The target is a DUF3293 domain-containing protein from Burkholderiales.

Target sequence, possibly one domain of the protein: MWLLEEQPSRQRQPSPQPEGFLLPESAISPSLIQAYLAADYRVDAELPFTLKVGVFSEPLAHLLQRHQSDCAAYLTACNPLGRDVGDIENAARQAELSRELKGRSLRFIDGVGLDSQSEETQKWPGEVSFLVLGLSLEASRALGRKHEQNALIWCGKDAVPQLVLLR

Starting nanobody, numbered sequentially along the chain: EVQLVESGGGLVQPGGSLRLSCAASGRTFSLYSFGWFRQAPGQEREFVALIFYSGSLTDYSDSAKGRFTISRDNAKNTVYLQMNSLKPEDTGVYFCAAGRIGSKKWDYWGQGTQVTVSS

The predicted pose of the binder on its target:
Amino acid sequence: MWLLEEQPSRQRQPSPQPEGFLLPESAISPSLIQAYLAADYRVDAELPFTLKVGVFSEPLAHLLQRHQSDCAAYLTACNPLGRDVGDIENAARQAELSRELKGRSLRFIDGVGLDSQSEETQKWPGEVSFLVLGLSLEASRALGRKHEQNALIWCGKDAVPQLVLLR
Amino acid sequence: EVQLVESGGGLVQPGGSLRLSCAASGRTFSLYSFGWFRQAPGQEREFVALIFYSGSLTDYSDSAKGRFTISRDNAKNTVYLQMNSLKPEDTGVYFCAAGRIGSKKWDYWGQGTQVTVSS
């Protein structure tokens, strides 16, 4: 068995117990990782669809085949490191990401990341994102790190989205 | 800061139609997602419909699907809710809300417009 896609970014920590101790074993909190795993990743394609981590997406598979792409990434430049930086900075960040994708001649589609709180997830406006066709896993990691993101979603030909932690 | 003003509410018979409008002023309209919510007396406010900043991506409550259509007109800075096949349970105050790009909450709310569906 190899459940091994892990990139263990944990470093060895001293084992201190003070209340002020916050040395990260992972730079991303477990609750935030759970939120990413559970989120809805909406795609504003001609026929809109939703991606879920670990769940095969027939519409994504069709989209990949239609555009002869072997992979896709779902990412944003908004809210670096999970911090709400406001609408002006987020719009500027997303515009820069858009320019980078256009400069690489990559096809991308608007998307919105939504909290997984069941029906209540439908009660907030979501986080602007892009579904980018043909962006390799390594290029996706580089782009996500450049834009100071905690994570992104990536799939290969199997159209099964996976969470990729960048820290 | 965005100001939202709803209009178009009123009294209508069951099976009738109404079109609600939400006029937005202030900052750049295209950077916001918009939602419609409603609240009946004695009940909690509930989600009705959402249109994302991209304009094509929408979402609806189960009770609204198939009967209501949300849309936006960026040239007029206005969001619409077309309500068809209205039922008495659709009665309530309808609120427009706006959320900033990247926000995890609805930042701005209108004052609401009354919709009454009664025979």

None of these binders has been made or tested, so every structure and binding effect is a computed prediction.

What does F52P do in the nanobody's CDR2?

Prediction: It is very harmful. Phe52 lies against the target's Val112, Leu114 and Pro125, and with proline the candidate has no reliable docked structure. Proline removes the aromatic ring and constrains the backbone, and either could be responsible.

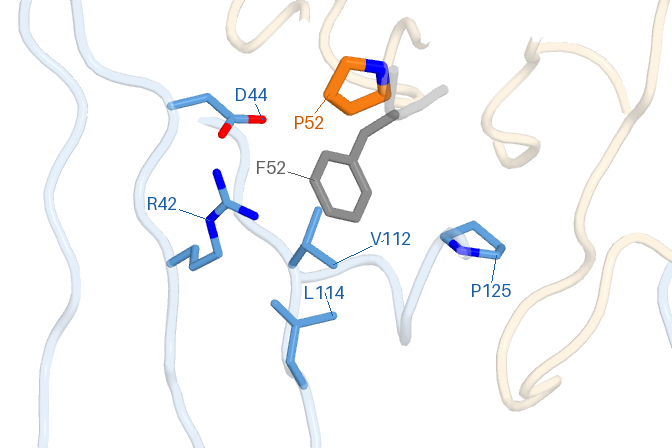
F52P near target Arg42, Asp44, Val112, Leu114 and Pro125, with the old side chain gray, the new one orange and target residues blue. Each close-up shows one of several predicted models, with close polar atoms joined by dashes; the text counts only contacts that most of the models share.

How does S56G, in the same loop, compare with the starting design?

Prediction: Binding is improved. Ser56 only grazes the target's Asp44, whereas Gly56 hydrogen-bonds to it through the backbone. Glycine's flexibility probably lets the loop turn toward the aspartate. This candidate becomes the baseline.

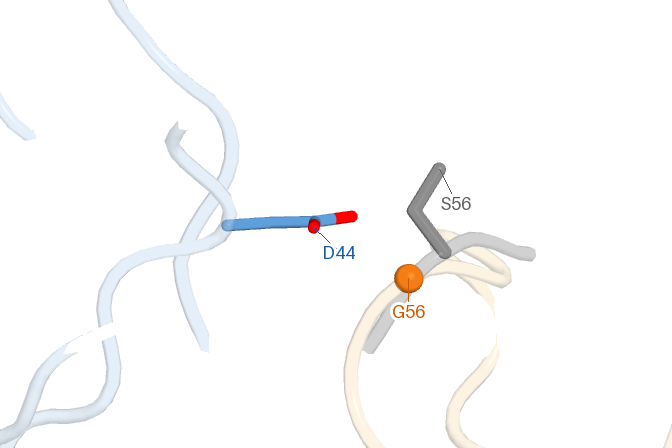
S56G beside target Asp44.

What happens with S103E in CDR3?

Prediction: The mutation diminishes binding. Ser103 sits at the edge of the target's Asp84, Pro125 and Gly126, and the glutamate version cannot be placed with confidence. An acid near Asp84 may be unwelcome, but that is a tentative explanation.

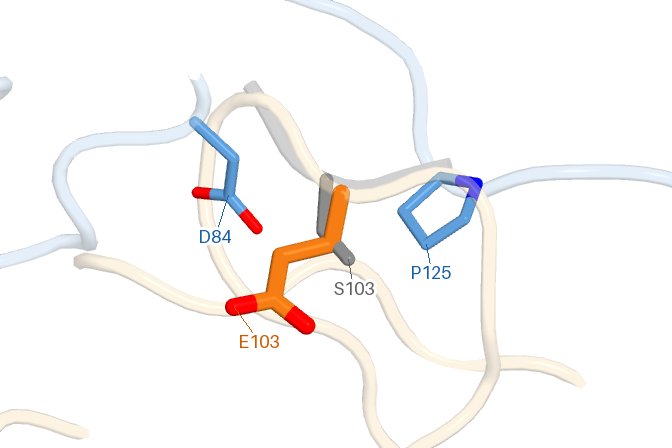
S103E near target Asp84 and Pro125.

What about G56M, back in CDR2?

Prediction: Affinity is much lower. The baseline's Gly56 offers its backbone to the target's Asp44, while methionine leaves the binding mode uncertain. A long side chain may crowd the turn or restrict its shape.

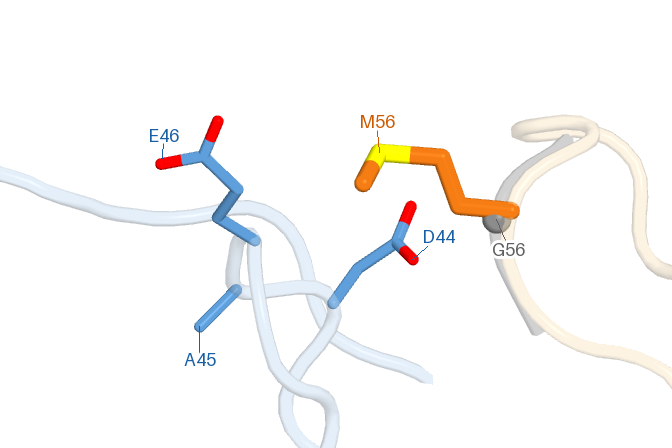
G56M near target Asp44, Ala45 and Glu46.

How does the candidate fare with S33R in CDR1 and G56E in CDR2?

Prediction: Binding is sharply reduced, and no dependable complex emerges. Arginine adds bulk where the small Ser33 meets the target's Pro125, and glutamate brings negative charge to the glycine site beside the target's Asp44. Either could do the damage.

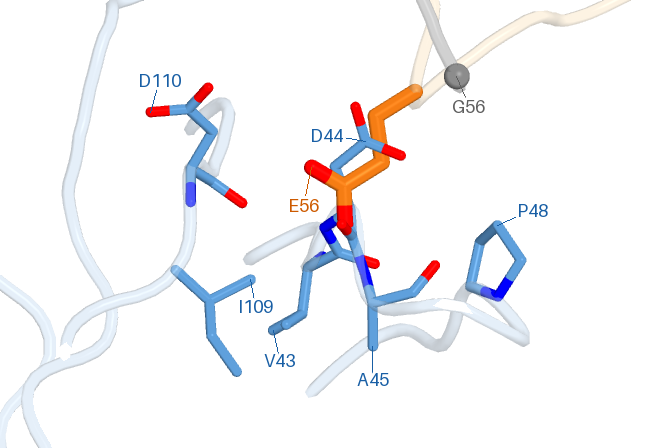
G56E laid onto the earlier design's pose, near target Val43, Asp44, Ala45, Pro48, Ile109 and Asp110.

What if S33R is paired with L31V, also in CDR1?

Prediction: The pair is very harmful, again with no trustworthy pose. Leu31 has no consistent target contact in the baseline, so suspicion falls on arginine crowding the target's Pro125. Neither mutation is tried alone, however.

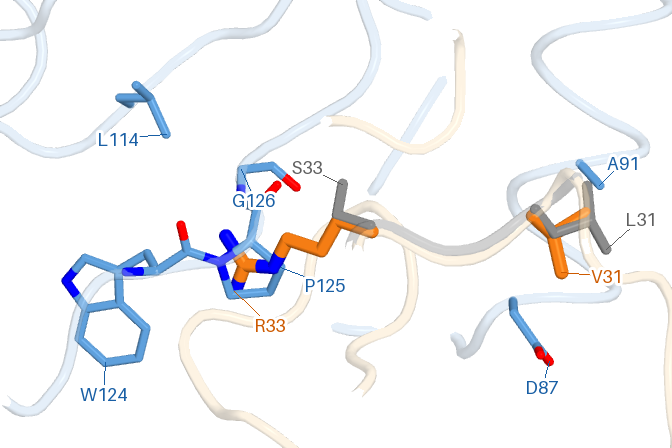
S33R and L31V laid onto the earlier design's pose, near target Asp87, Ala91, Leu114, Trp124, Pro125 and Gly126.

What does S33A do?

Prediction: It is harmless, with no clear gain. Alanine rests on the target's Pro125 as serine does, suggesting that the hydroxyl is dispensable. Elsewhere, the binder's Ser54 stops packing against target Asp44, and its Leu57 against target Val43, at no evident cost. The baseline keeps serine.

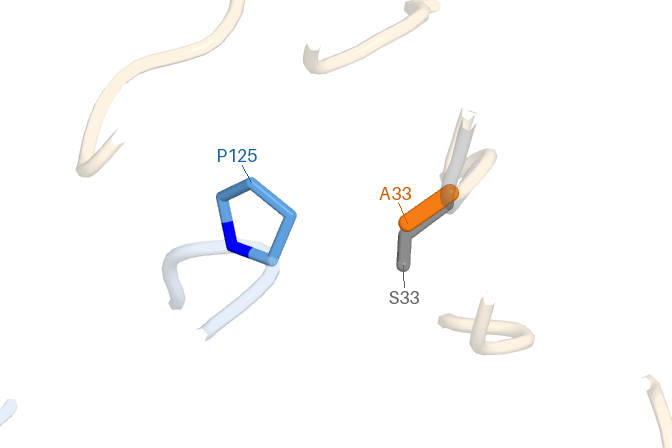
S33A beside target Pro125.

How does F52Y in CDR2 perform?

Prediction: It boosts binding and joins the baseline. Tyrosine covers the same target residues as phenylalanine: Val112, Leu114 and Pro125. The ring still suits this nonpolar patch, but the contacts do not reveal what the added hydroxyl contributes.

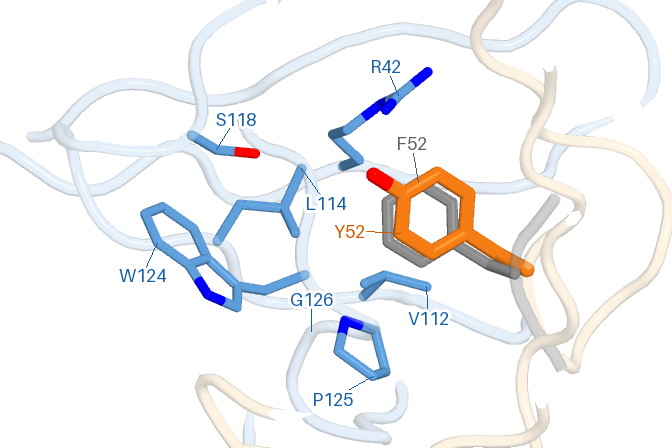
F52Y among target Arg42, Val112, Leu114, Ser118, Trp124, Pro125 and Gly126.

What does S103E do now that the baseline carries Tyr52?

Prediction: Binding is essentially unchanged. Ser103 just brushes the target's Pro125 here, and Glu103 lands near the like-charged target Asp84. Any repulsion appears tolerable in this candidate, though the contacts do not explain why the earlier outcome differs. Serine stays.

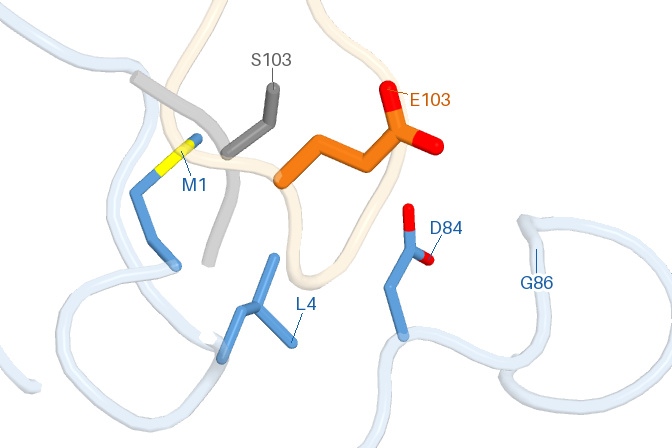
S103E near target Met1, Leu4, Asp84 and Gly86.

What is the effect of L57V in CDR2?

Prediction: Affinity drops steeply, and the model finds no convincing placement. Leu57 nestles among the target's Arg42, Asp44, Pro48 and Val112. Valine is also hydrophobic, but it is shorter and branches nearer the backbone, so it probably cannot fill the same space.

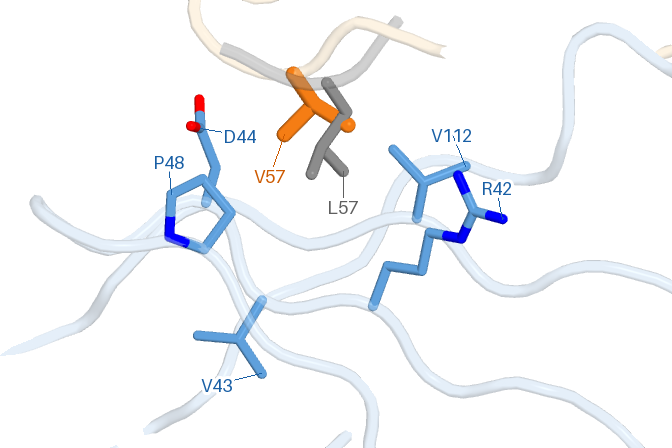
L57V among target Arg42, Val43, Asp44, Pro48 and Val112.

How do Y53H and L57E work together in CDR2?

Prediction: They greatly diminish binding and leave the complex poorly defined. Tyr53 lies across the target's Asp110, Gly111, Val112 and Val128, hydrogen-bonding to the backbone of Gly111 and Ser129. Histidine has less reach, while glutamate puts a charge into Leu57's snug site near target Asp44. Their effects cannot be separated.

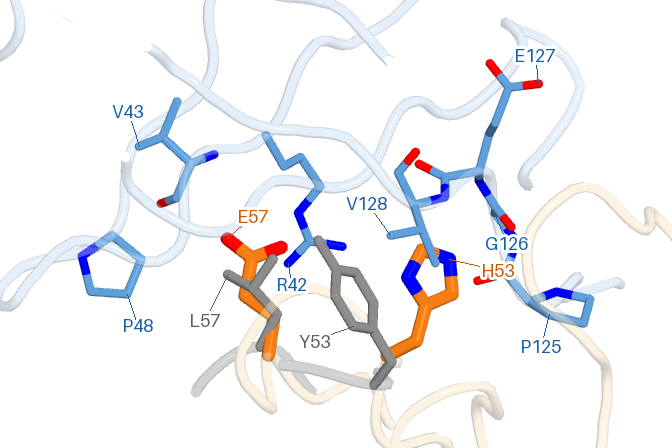
Y53H and L57E laid onto the earlier design's pose, near target Arg42, Val43, Pro48, Pro125, Gly126, Glu127 and Val128.

What comes of S30D in CDR1 with R100S in CDR3?

Prediction: The combination is helpful, and both mutations enter the baseline. Binder position 30 has no lasting target contact as serine or aspartate. Ser100 still touches the target's Asp87 but gives up Arg100's salt bridge to target Asp84. That bridge is evidently not essential, yet the contacts do not account for the gain, and neither mutation can claim it alone.

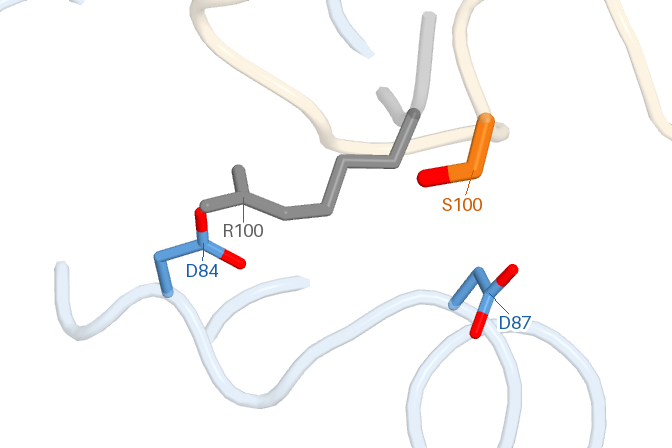
R100S near target Asp84 and Asp87.

What happens when Y53V and D59H are combined in CDR2?

Prediction: Binding is greatly reduced. Val53 retains only the target's Val128, losing tyrosine's wider packing and its hydrogen bonds to the target backbone. Asp59 forms salt bridges with the target's Arg42 and Lys123, whereas His59 merely leans on target Gln122. Both losses plausibly matter, and a new contact between binder Leu31 and target Ala91 does not make up for them.

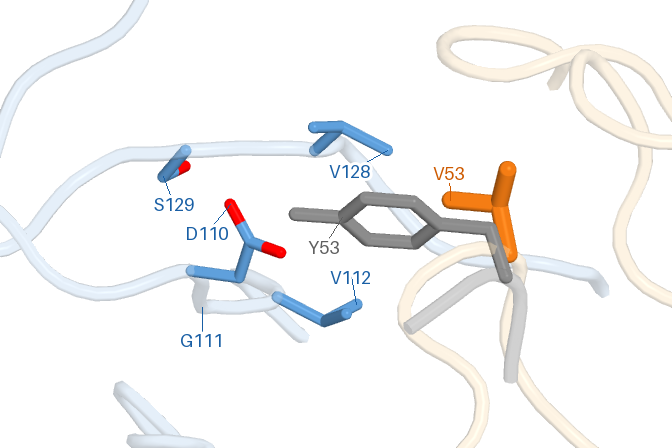
Y53V near target Asp110, Gly111, Val112, Val128 and Ser129.

How does S54H, in the same loop, compare with the baseline?

Prediction: Affinity is lower. Ser54 fits against the target's Asp44 and Asp110 and hydrogen-bonds to Asp44, while histidine engages only Asp110. The larger ring seems to unsettle its neighbors: binder Gly56 loses its bond to Asp44, and Tyr53 loses its hold on target Asp110 and Ser129. The binder's Lys104 picks up target Leu3 and Leu4, apparently too little to compensate.

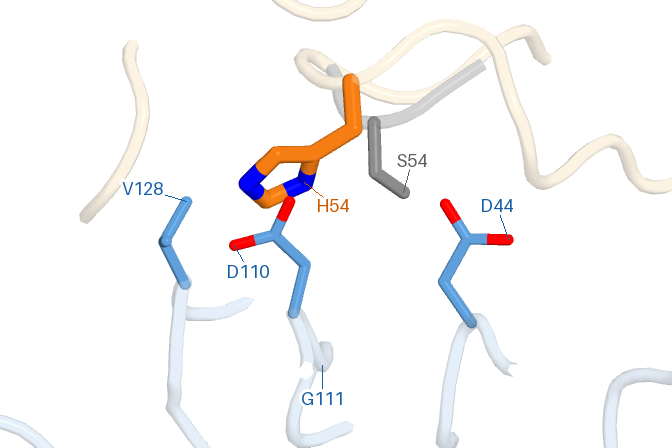
S54H near target Asp44, Asp110, Gly111 and Val128.

What about Y53G together with S54M?

Prediction: This pair is very harmful. Without the ring, Gly53 hardly reaches the target's Val128. Met54 settles against Val128 instead, abandoning serine's contacts with target Asp44 and Asp110. Binder Ser33 gains a hydrogen bond to the backbone of target Pro125, but the loss of CDR2's polar anchors and aromatic packing probably outweighs it.

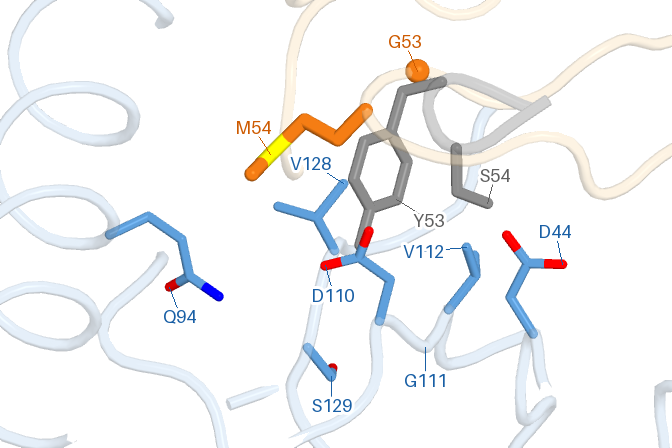
Y53G and S54M near target Asp44, Gln94, Asp110, Gly111, Val112, Val128 and Ser129.

What does S100H do in CDR3?

Prediction: Binding is about unchanged. Ser100 touches only the target's Asp87. Histidine adds a hydrogen bond to that residue's backbone and extends along the target helix to Asn90 and Ala91. Meanwhile the binder's Ile101 loses contact with Ala91, so the gain and loss may cancel. The baseline keeps Ser100.

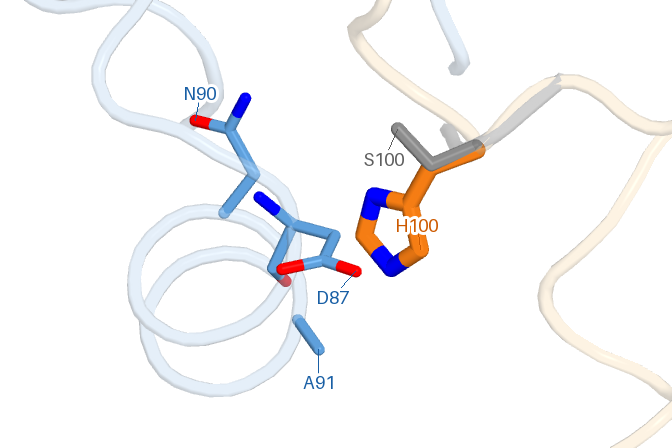
S100H beside target Asp87, Asn90 and Ala91.

The best design carries S30D, F52Y, S56G and R100S. It has a confidently modelled interface and is predicted to bind far better than the starting nanobody.

Final sequence: EVQLVESGGGLVQPGGSLRLSCAASGRTFDLYSFGWFRQAPGQEREFVALIYYSGGLTDYSDSAKGRFTISRDNAKNTVYLQMNSLKPEDTGVYFCAAGSIGSKKWDYWGQGTQVTVSS

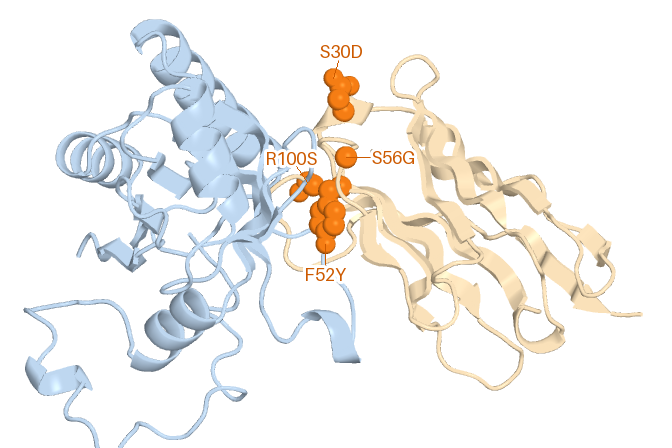
The whole final complex, with the target pale blue, the binder pale orange and side chains that differ from the start as orange spheres.

Against this target, the predictions favor a closely fitted CDR2. Binder position 52 suits an aromatic ring, preferably tyrosine, over the target's Val112, Leu114 and Pro125. Small Ser54 and flexible Gly56 hydrogen-bond to target Asp44, and Leu57 fills the space beside target Pro48 and Val112. Tyr53, which bonds to the target backbone, and Asp59, which pairs with target Arg42 and Lys123, also look worth keeping, although both are changed only in combinations.

Outside CDR2, the binder's Tyr32 hydrogen-bonds to target Asp87, Ile101 packs between the target helix and Val128, and Trp106 lies on target Lys123, Trp124 and Pro125. These contacts appear in the model but are not probed by mutation. Binder position 33 accepts serine or alanine, and position 100 accepts serine or histidine, with no need for a salt bridge.

The predictions argue against proline at binder position 52, bulky side chains at 54 or 56, and a shorter one at 57. Every candidate that replaces Tyr53 or puts arginine at 33 fares badly, and glutamate at 103 is neutral at best.